# Editing a helical minibinder against an OmpA-like domain

The surface this binder covers is mostly helical, with a strand and a loop alongside, and mixes charged side chains with small nonpolar patches. It belongs to an OmpA-like domain-containing protein from an Acidobacteriota bacterium.

Target sequence: MENIKLTIATLCIILIWAGHSFAQNPPKFDEFGDVNCEDEMARLDNLAVQLQTDPGTVGHIIVYGGRFGRRGEARARASRIKTYLVKTRGVDASRILTIDGGYRENLAVEIWMWPRSVGVPKASPTVELKDVRFKKGKIKKRDYYHCGEMY

The 65-residue starting binder: SRRERRREKRELERQQRRYSREFRRQFERILRRGSSAQAQQNLQQLVQQYGQAQRAFNAAIAALD

Here is the predicted structure of the unmutated complex.
């Protein structure tokens, strides 16, 4: 049988890991740039299953516009991502929250899957709006709001 | 060399895209069979495999930067 010293040591190890986990926010679930639609949808499929596995969690989608991107590209990407998760994968809309991340050198997406009690992750932009040089022209709804052959 | 690392990085990224495509084919196949308990278990296994592979791809690609 386990001696009392081993049992105490095992409990202490468990408490240390549990305390460490509670003292730190959960790690970033995923991060990617302007990947193709198959890769984006695969990452979102993973998130959808994990949200079902952990029902008390919220998926926070932070999207950053690129320094040389088009106006509205981040908002369109966030909308495309939420639409896919809600409409295609049936995730409850209240469990997908999008966050305007500001700007980075390139378009980027961060996904954080946090328990509701932890709150909302903070964006980490690296480019100020005054340094953004938007491309001319509007985003095309078909190209930015659609992923693959969803329609 | 820097040129070799960029070539290896691009090859890994191509393999990662191919993996994601096959993952989605299997995901959709499971969903077409319905929402049974077995289907949910199969999805969880598939997603676990995907997560492990993506962590490996991401680590290998980062090492080439």
């Amino acid at each position: 049988m386990e001696n009392i010293k081993l049992t105490i040591a095992t409990l202490c190890i468990i408490l240390i890991w549990a305390g460490h986990s509670f003292a730190q926010n959960p790690p970033k679930f995923d991060e990617f740039g302007d990947v193709n639609c198959e890769d984006e949808m695969a990452r979102l499929d993973n998130l959808a299953v994990q949200l079902q596995t952990d029902p008390g969690t919220v998926g926070h989608i932070i999207v950053y516009g690129g320094r040389f991107g088009r106006r509205g590209e981040a908002r369109a990407r966030a909308s495309r991502i939420k639409t896919y998760l809600v409409k295609t994968r049936g995730v409850d809309a209240s469990r997908i929250l999008t966050i305007d991340g500001g700007y980075r050198e390139n378009l980027a997406v961060e996904i954080w899957m946090w328990p509701r009690s932890v709150g909302v992750p903070k964006a980490s932009p690296t480019v100020e709006l005054k340094d953004v040089r938007f491309k001319k022209g509007k985003i095309k709804k078909r190209d930015y709001y659609h992923c693959g052959e969803m329609y | 060399s820097r040129r070799e690392r960029r070539r290896e990085k691009r090859e890994l990224e191509r393999q990662q895209r191919r993996y994601s495509r096959e993952f989605r084919r299997q995901f959709e196949r499971i969903l077409r069979r319905g929402s049974s308990a077995q289907a949910q278990q199969n999805l969880q296994q598939l997603v676990q495999q995907y997560g492990q592979a993506q962590r490996a791809f991401n680590a290998a690609i980062a090492a080439l930067d």

All structures and outcomes here are computed predictions, not measurements. Each variant is made from the running best and compared with it.

1. p.Arg17Ala + p.Arg24Thr + p.Phe27Thr + p.Gln44Asp scores far below the starting design and has no reliable pose. In the starting binder's first helix, Arg24 forms salt bridges with target Glu38 and Asp45, while Phe27 rests against target Asp45, Val49 and Arg89. Short threonines probably cannot fill either role, though four simultaneous edits leave the cause open.

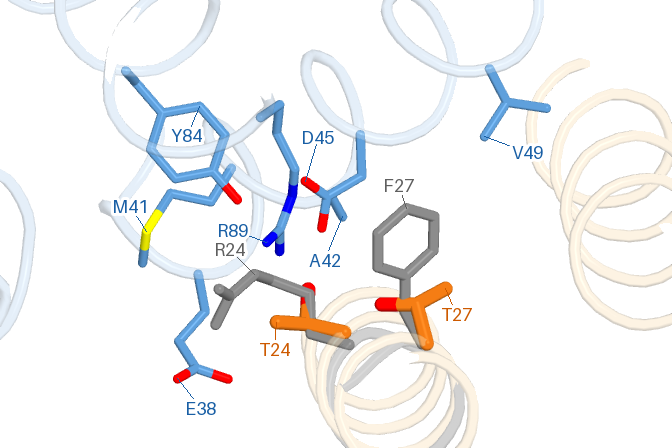
p.Arg24Thr and p.Phe27Thr overlaid on the earlier pose near target Glu38, Asp45, Val49 and Arg89, with old side chains gray, new ones orange and target residues blue. In every panel, a dashed line is a polar contact in that particular model; the text counts only contacts that most of the models share.

2. p.Gln44Arg + p.Val47Ala improves predicted binding and becomes the running best. On the second helix, Arg44 packs against target Thr53, which glutamine only grazed. Ala47 keeps target Val49 but gives up Asn46. Hydrogen bonds also appear from binder Gln16 to target Arg43 and from binder Asn58 to target Asp30, so the smaller residue may let the helices settle differently.

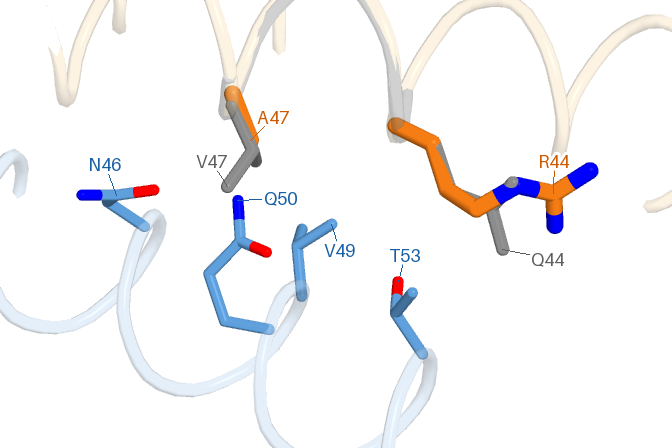
p.Val47Ala and p.Gln44Arg near target Asn46, Val49 and Thr53, with the old binder overlaid on the new pose.

3. p.Arg21Trp + p.Phe23Leu is strongly disfavored by the calculation, which cannot place the binder with confidence. Binder Arg21 lay against target Glu38, and Phe23 covered target Ala42, Asp45 and Asn46. Either the bulky tryptophan or the loss of the flat phenyl ring could be responsible.

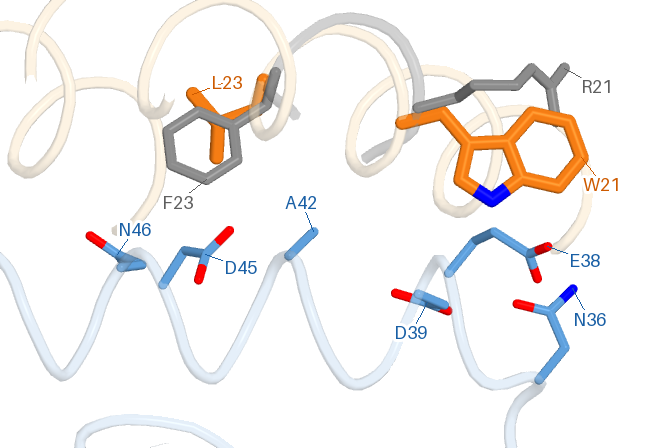
p.Phe23Leu and p.Arg21Trp beside target Glu38, Ala42, Asp45 and Asn46.

4. With p.Ser20Arg + p.Arg24Lys, predicted affinity is much lower and the pose is uncertain. Binder Ser20 made a hydrogen bond to target Asp39, in a spot that may be too tight for arginine. Lysine keeps the charge of binder Arg24 but lacks the broad guanidinium group that paired with target Asp45.

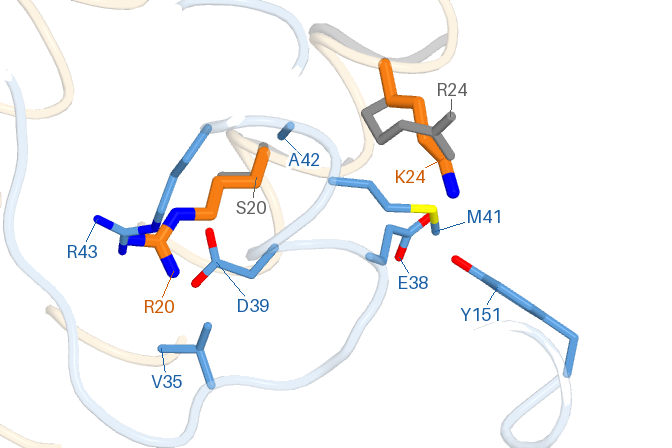
p.Arg24Lys and p.Ser20Arg overlaid on the earlier pose near target Glu38, Asp39, Met41 and Ala42.

5. p.Arg17Glu + p.Arg44Val is favored by the calculation, and both edits carry forward. Binder Glu17 forms a hydrogen bond with target Asn36, which arginine only brushed. Val44 contacts target Val49 as well as Thr53, plausibly a good nonpolar match to their methyl groups. Binder Ala47 also picks up target Asn46.

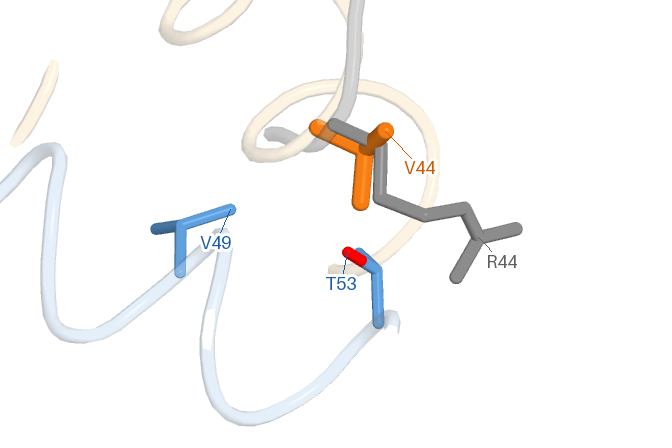
p.Arg44Val beside target Val49 and Thr53.

6. p.Ser20Ala + p.Arg21Glu reduces predicted binding. Binder Ala20 still touches target Asp39 but has no hydroxyl to bond with it, and Glu21 puts a negative charge against target Glu38. The hydrogen bonds from binder Gln16 and Asn58 also vanish. Binder Arg24 regains a salt bridge to target Glu38, apparently too little compensation.

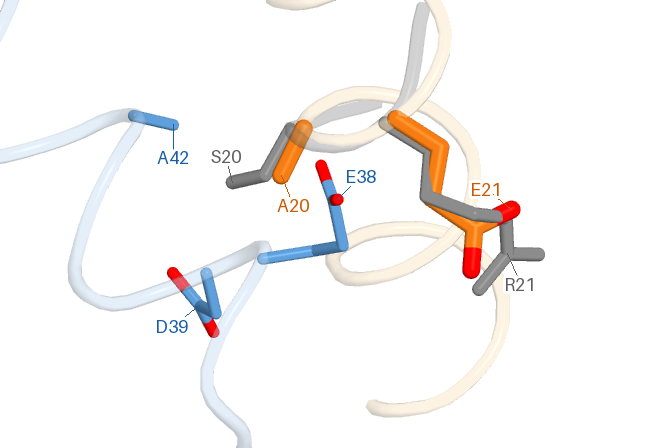
p.Ser20Ala and p.Arg21Glu beside target Glu38, Asp39 and Ala42.

7. p.Arg24Gln scores far below the running best. Glutamine still packs against target Met41 and Ala42, and makes hydrogen bonds to Asp45 and the Ala42 backbone. However, the salt bridge to target Asp45 and the contact with Glu38 are gone. This lone edit suggests that arginine's charge and reach are worth having, even near the positive target Arg89.

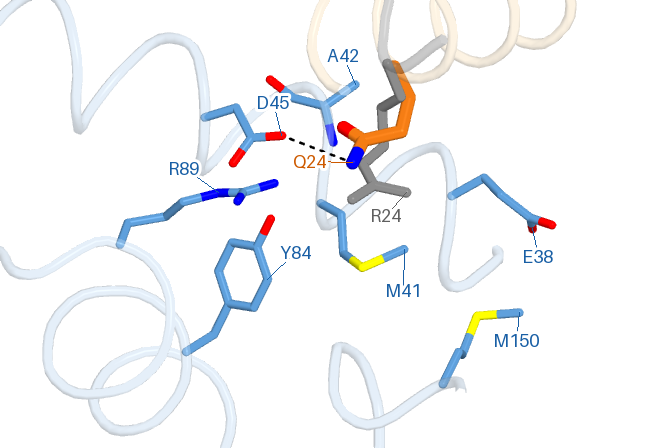
p.Arg24Gln among target Glu38, Met41, Ala42, Asp45 and Arg89.

8. For p.Leu43His, predicted affinity is lower. Both side chains only skim target Val49, while binder Arg24 loses its packing against target Glu38. That could reflect a shifted pose, but the local contacts offer little explanation.

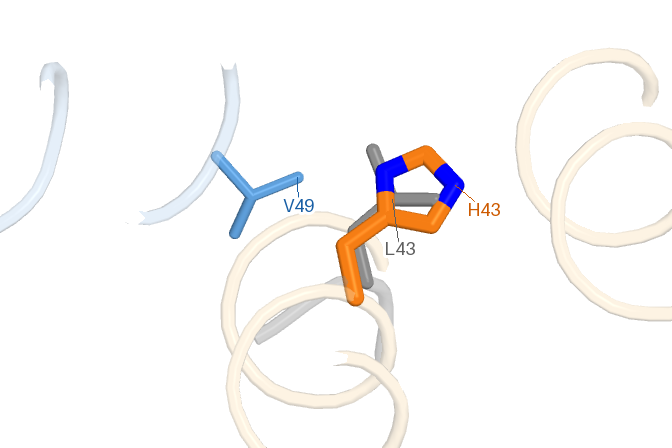
p.Leu43His beside target Val49.

9. p.Arg21Gly scores above the running best and replaces it. Glycine retains only a glancing contact with target Glu38, where arginine had packed. The contacts do not explain the gain, especially as glycine usually destabilizes helices.

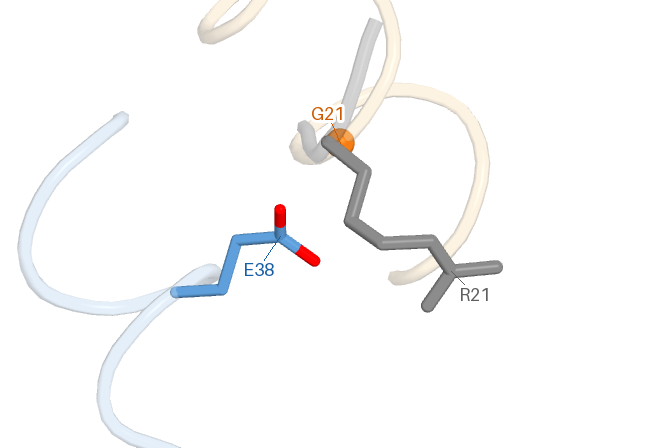
p.Arg21Gly beside target Glu38.

10. p.Gln16Glu + p.Gln40Met + p.Gln48Leu + p.Tyr50Phe sharply reduces predicted binding, leaving no dependable pose. Binder Gln16 and Gln40 had made hydrogen bonds to target Arg43 and Gln52, respectively, and Tyr50 lay across target Ala42, Arg43 and Asn46. Stripping polar groups from this polar stretch may be costly, but no edit can be singled out.

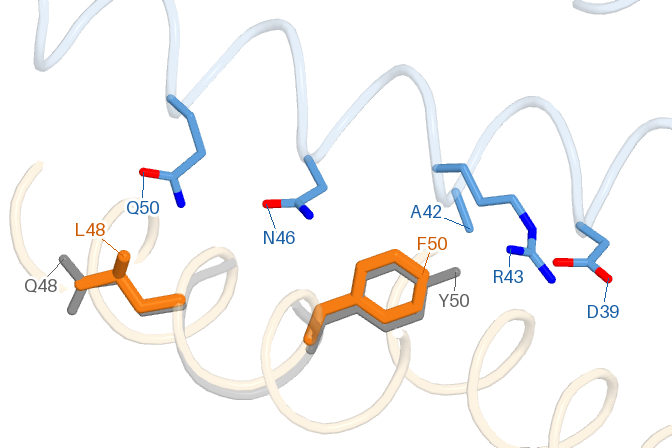
p.Tyr50Phe and p.Gln48Leu overlaid on the earlier pose near target Ala42, Arg43, Asn46 and Gln50.

11. p.Arg18Gln + p.Tyr19Val + p.Gly21Arg + p.Gln54Asn gives higher predicted affinity and is the new running best. Binder Asn54 forms a hydrogen bond to Asp30 on the target's strand, whereas glutamine only grazed target Asp39 and Arg43. The restored Arg21 packs against target Glu38 again, and binder positions 18 and 19 have no steady target contact before or after. The set gains even though binder Glu17 loses its bond to target Asn36 and binder Glu28 now sits near the like-charged target Asp45.

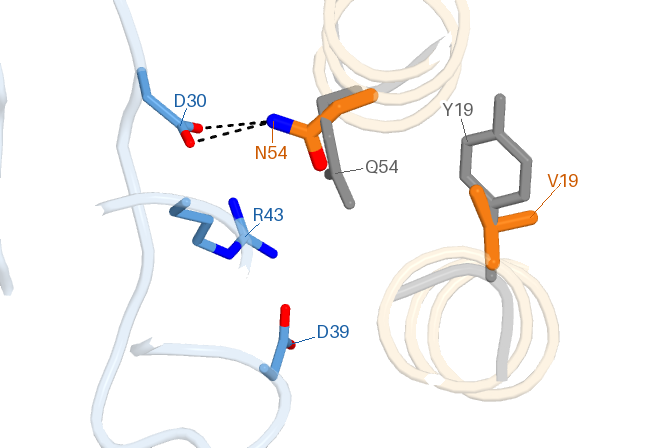
p.Gln54Asn and p.Tyr19Val, shown with target Asp30, Asp39 and Arg43.

12. p.Ser20Asn + p.Val44Arg + p.Asn54Gln + p.Arg55Gln is disfavored by the calculation. Binder Asn20 keeps the bond to target Asp39 and adds contact with Ala42, while Gln54 still bonds to target Asp30. Binder position 55 loses a faint contact with target Phe29, and Arg44 gives up target Val49. That last loss mirrors variant 5, hinting that valine fits better.

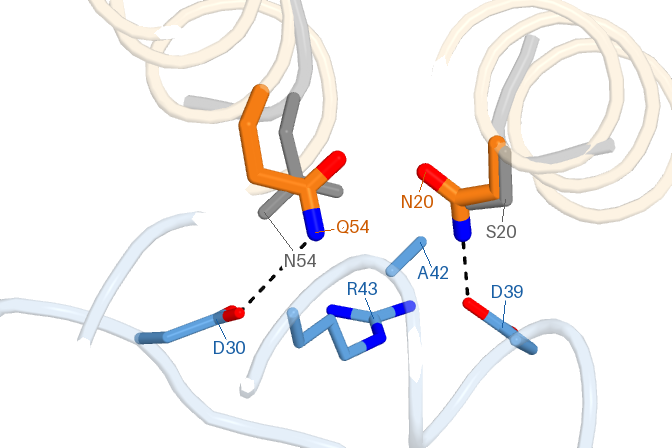
p.Ser20Asn and p.Asn54Gln near target Asp30, Asp39, Ala42 and Arg43.

13. p.Leu43Gln + p.Arg55Met leaves predicted binding essentially unchanged, so the running best stays. Binder Gln43 skims target Val49 as leucine did, and Met55 loses the light touch on target Phe29. The bond from binder Gln40 to target Gln52 also disappears, suggesting it is dispensable here.

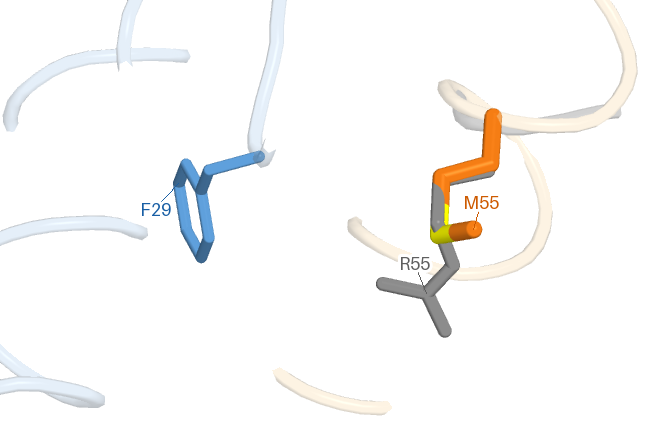
p.Arg55Met near target Phe29.

14. p.Glu17Ala + p.Leu43Ile scores about level with the running best and is not kept. Binder Ala17 no longer brushes target Asn36. Ile43 packs more fully against target Val49, while binder Arg24 loses its packing against target Glu38. These shifts may offset each other.

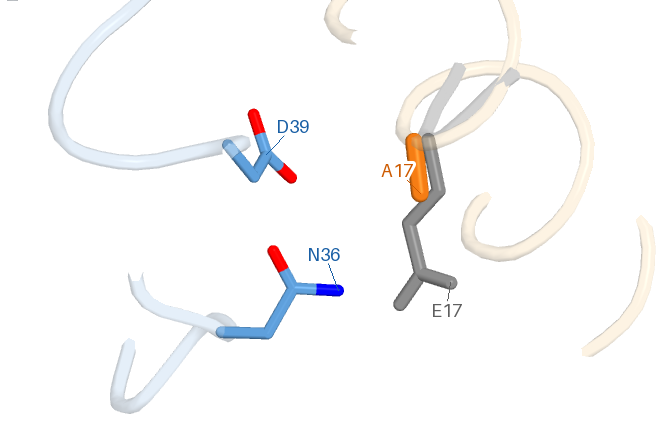
p.Glu17Ala near target Asn36 and Asp39.

15. Under p.Phe27Asn + p.Leu31Phe, predicted affinity is far lower, and no clear pose emerges. Binder Leu31 was only at the fringe of target Arg89, whereas Phe27 spanned target Asp45, Val49 and Arg89. As in variant 1, a small polar residue replaces that ring, making its loss the likelier cause.

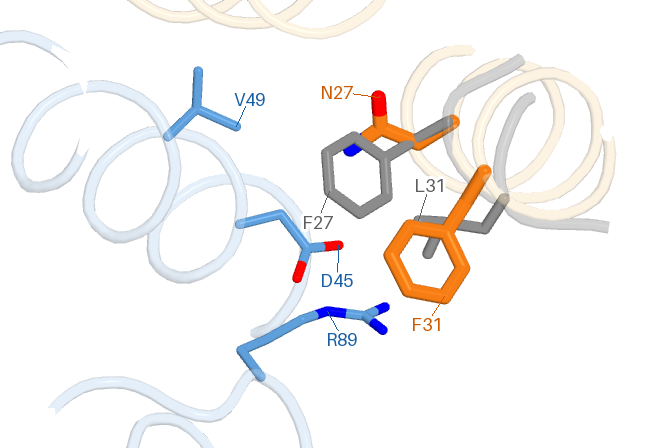
p.Phe27Asn and p.Leu31Phe overlaid on the earlier pose near target Asp45, Val49 and Arg89.

16. p.Arg21Pro + p.Arg24Gln + p.Glu28Asp + p.Asn58Ser is heavily disfavored by the calculation, with no trustworthy placement. Binder Gln24 was already costly alone, and proline probably distorts the first helix. The shorter replacements may also break the salt bridge from binder Glu28 to target Arg89 and the hydrogen bond from binder Asn58 to target Asp30.

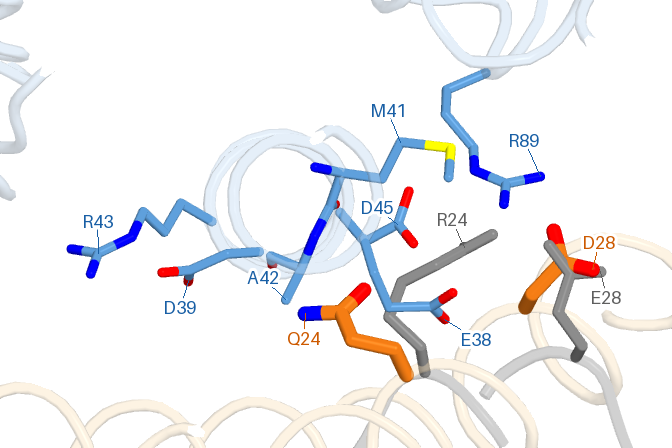
p.Arg24Gln and p.Glu28Asp overlaid on the earlier pose near target Glu38, Asp45 and Arg89.

The best design overall is variant 11, which scores far above the start and has a confidently predicted interface. Its net edits are p.Arg17Glu + p.Arg18Gln + p.Tyr19Val + p.Gln44Val + p.Val47Ala + p.Gln54Asn.

Final sequence: SRRERRREKRELERQQEQVSREFRRQFERILRRGSSAQAQQNLVQLAQQYGQANRAFNAAIAALD

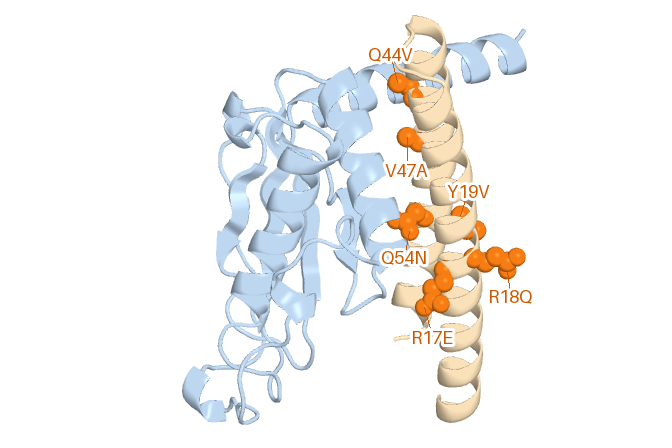
The final complex, with the target pale blue, the binder pale orange and side chains that differ from the start as orange spheres.

On the binder's first helix, the predictions most clearly favor Arg24, paired with target Glu38 and Asp45. Evidence from combined edits also supports aromatic rings at binder positions 23 and 27 over the target's helical face, and a small hydrogen-bond donor at 20 facing target Asp39. Binder Gln16 and Glu28 supply polar partners for target Arg43 and Arg89, respectively.

On the second helix, the favored designs put compact nonpolar residues at binder positions 44 and 47 against target Val49, Tyr50 over target Ala42 and Asn46, and amides at 54 and 58 toward target Asp30. Binder positions 17 and 55 appear more forgiving. The predictions argue against replacing binder Arg24 or placing histidine at 43 and, less directly, against small polar residues at 27, arginine at 20, and glutamate, tryptophan or proline at 21.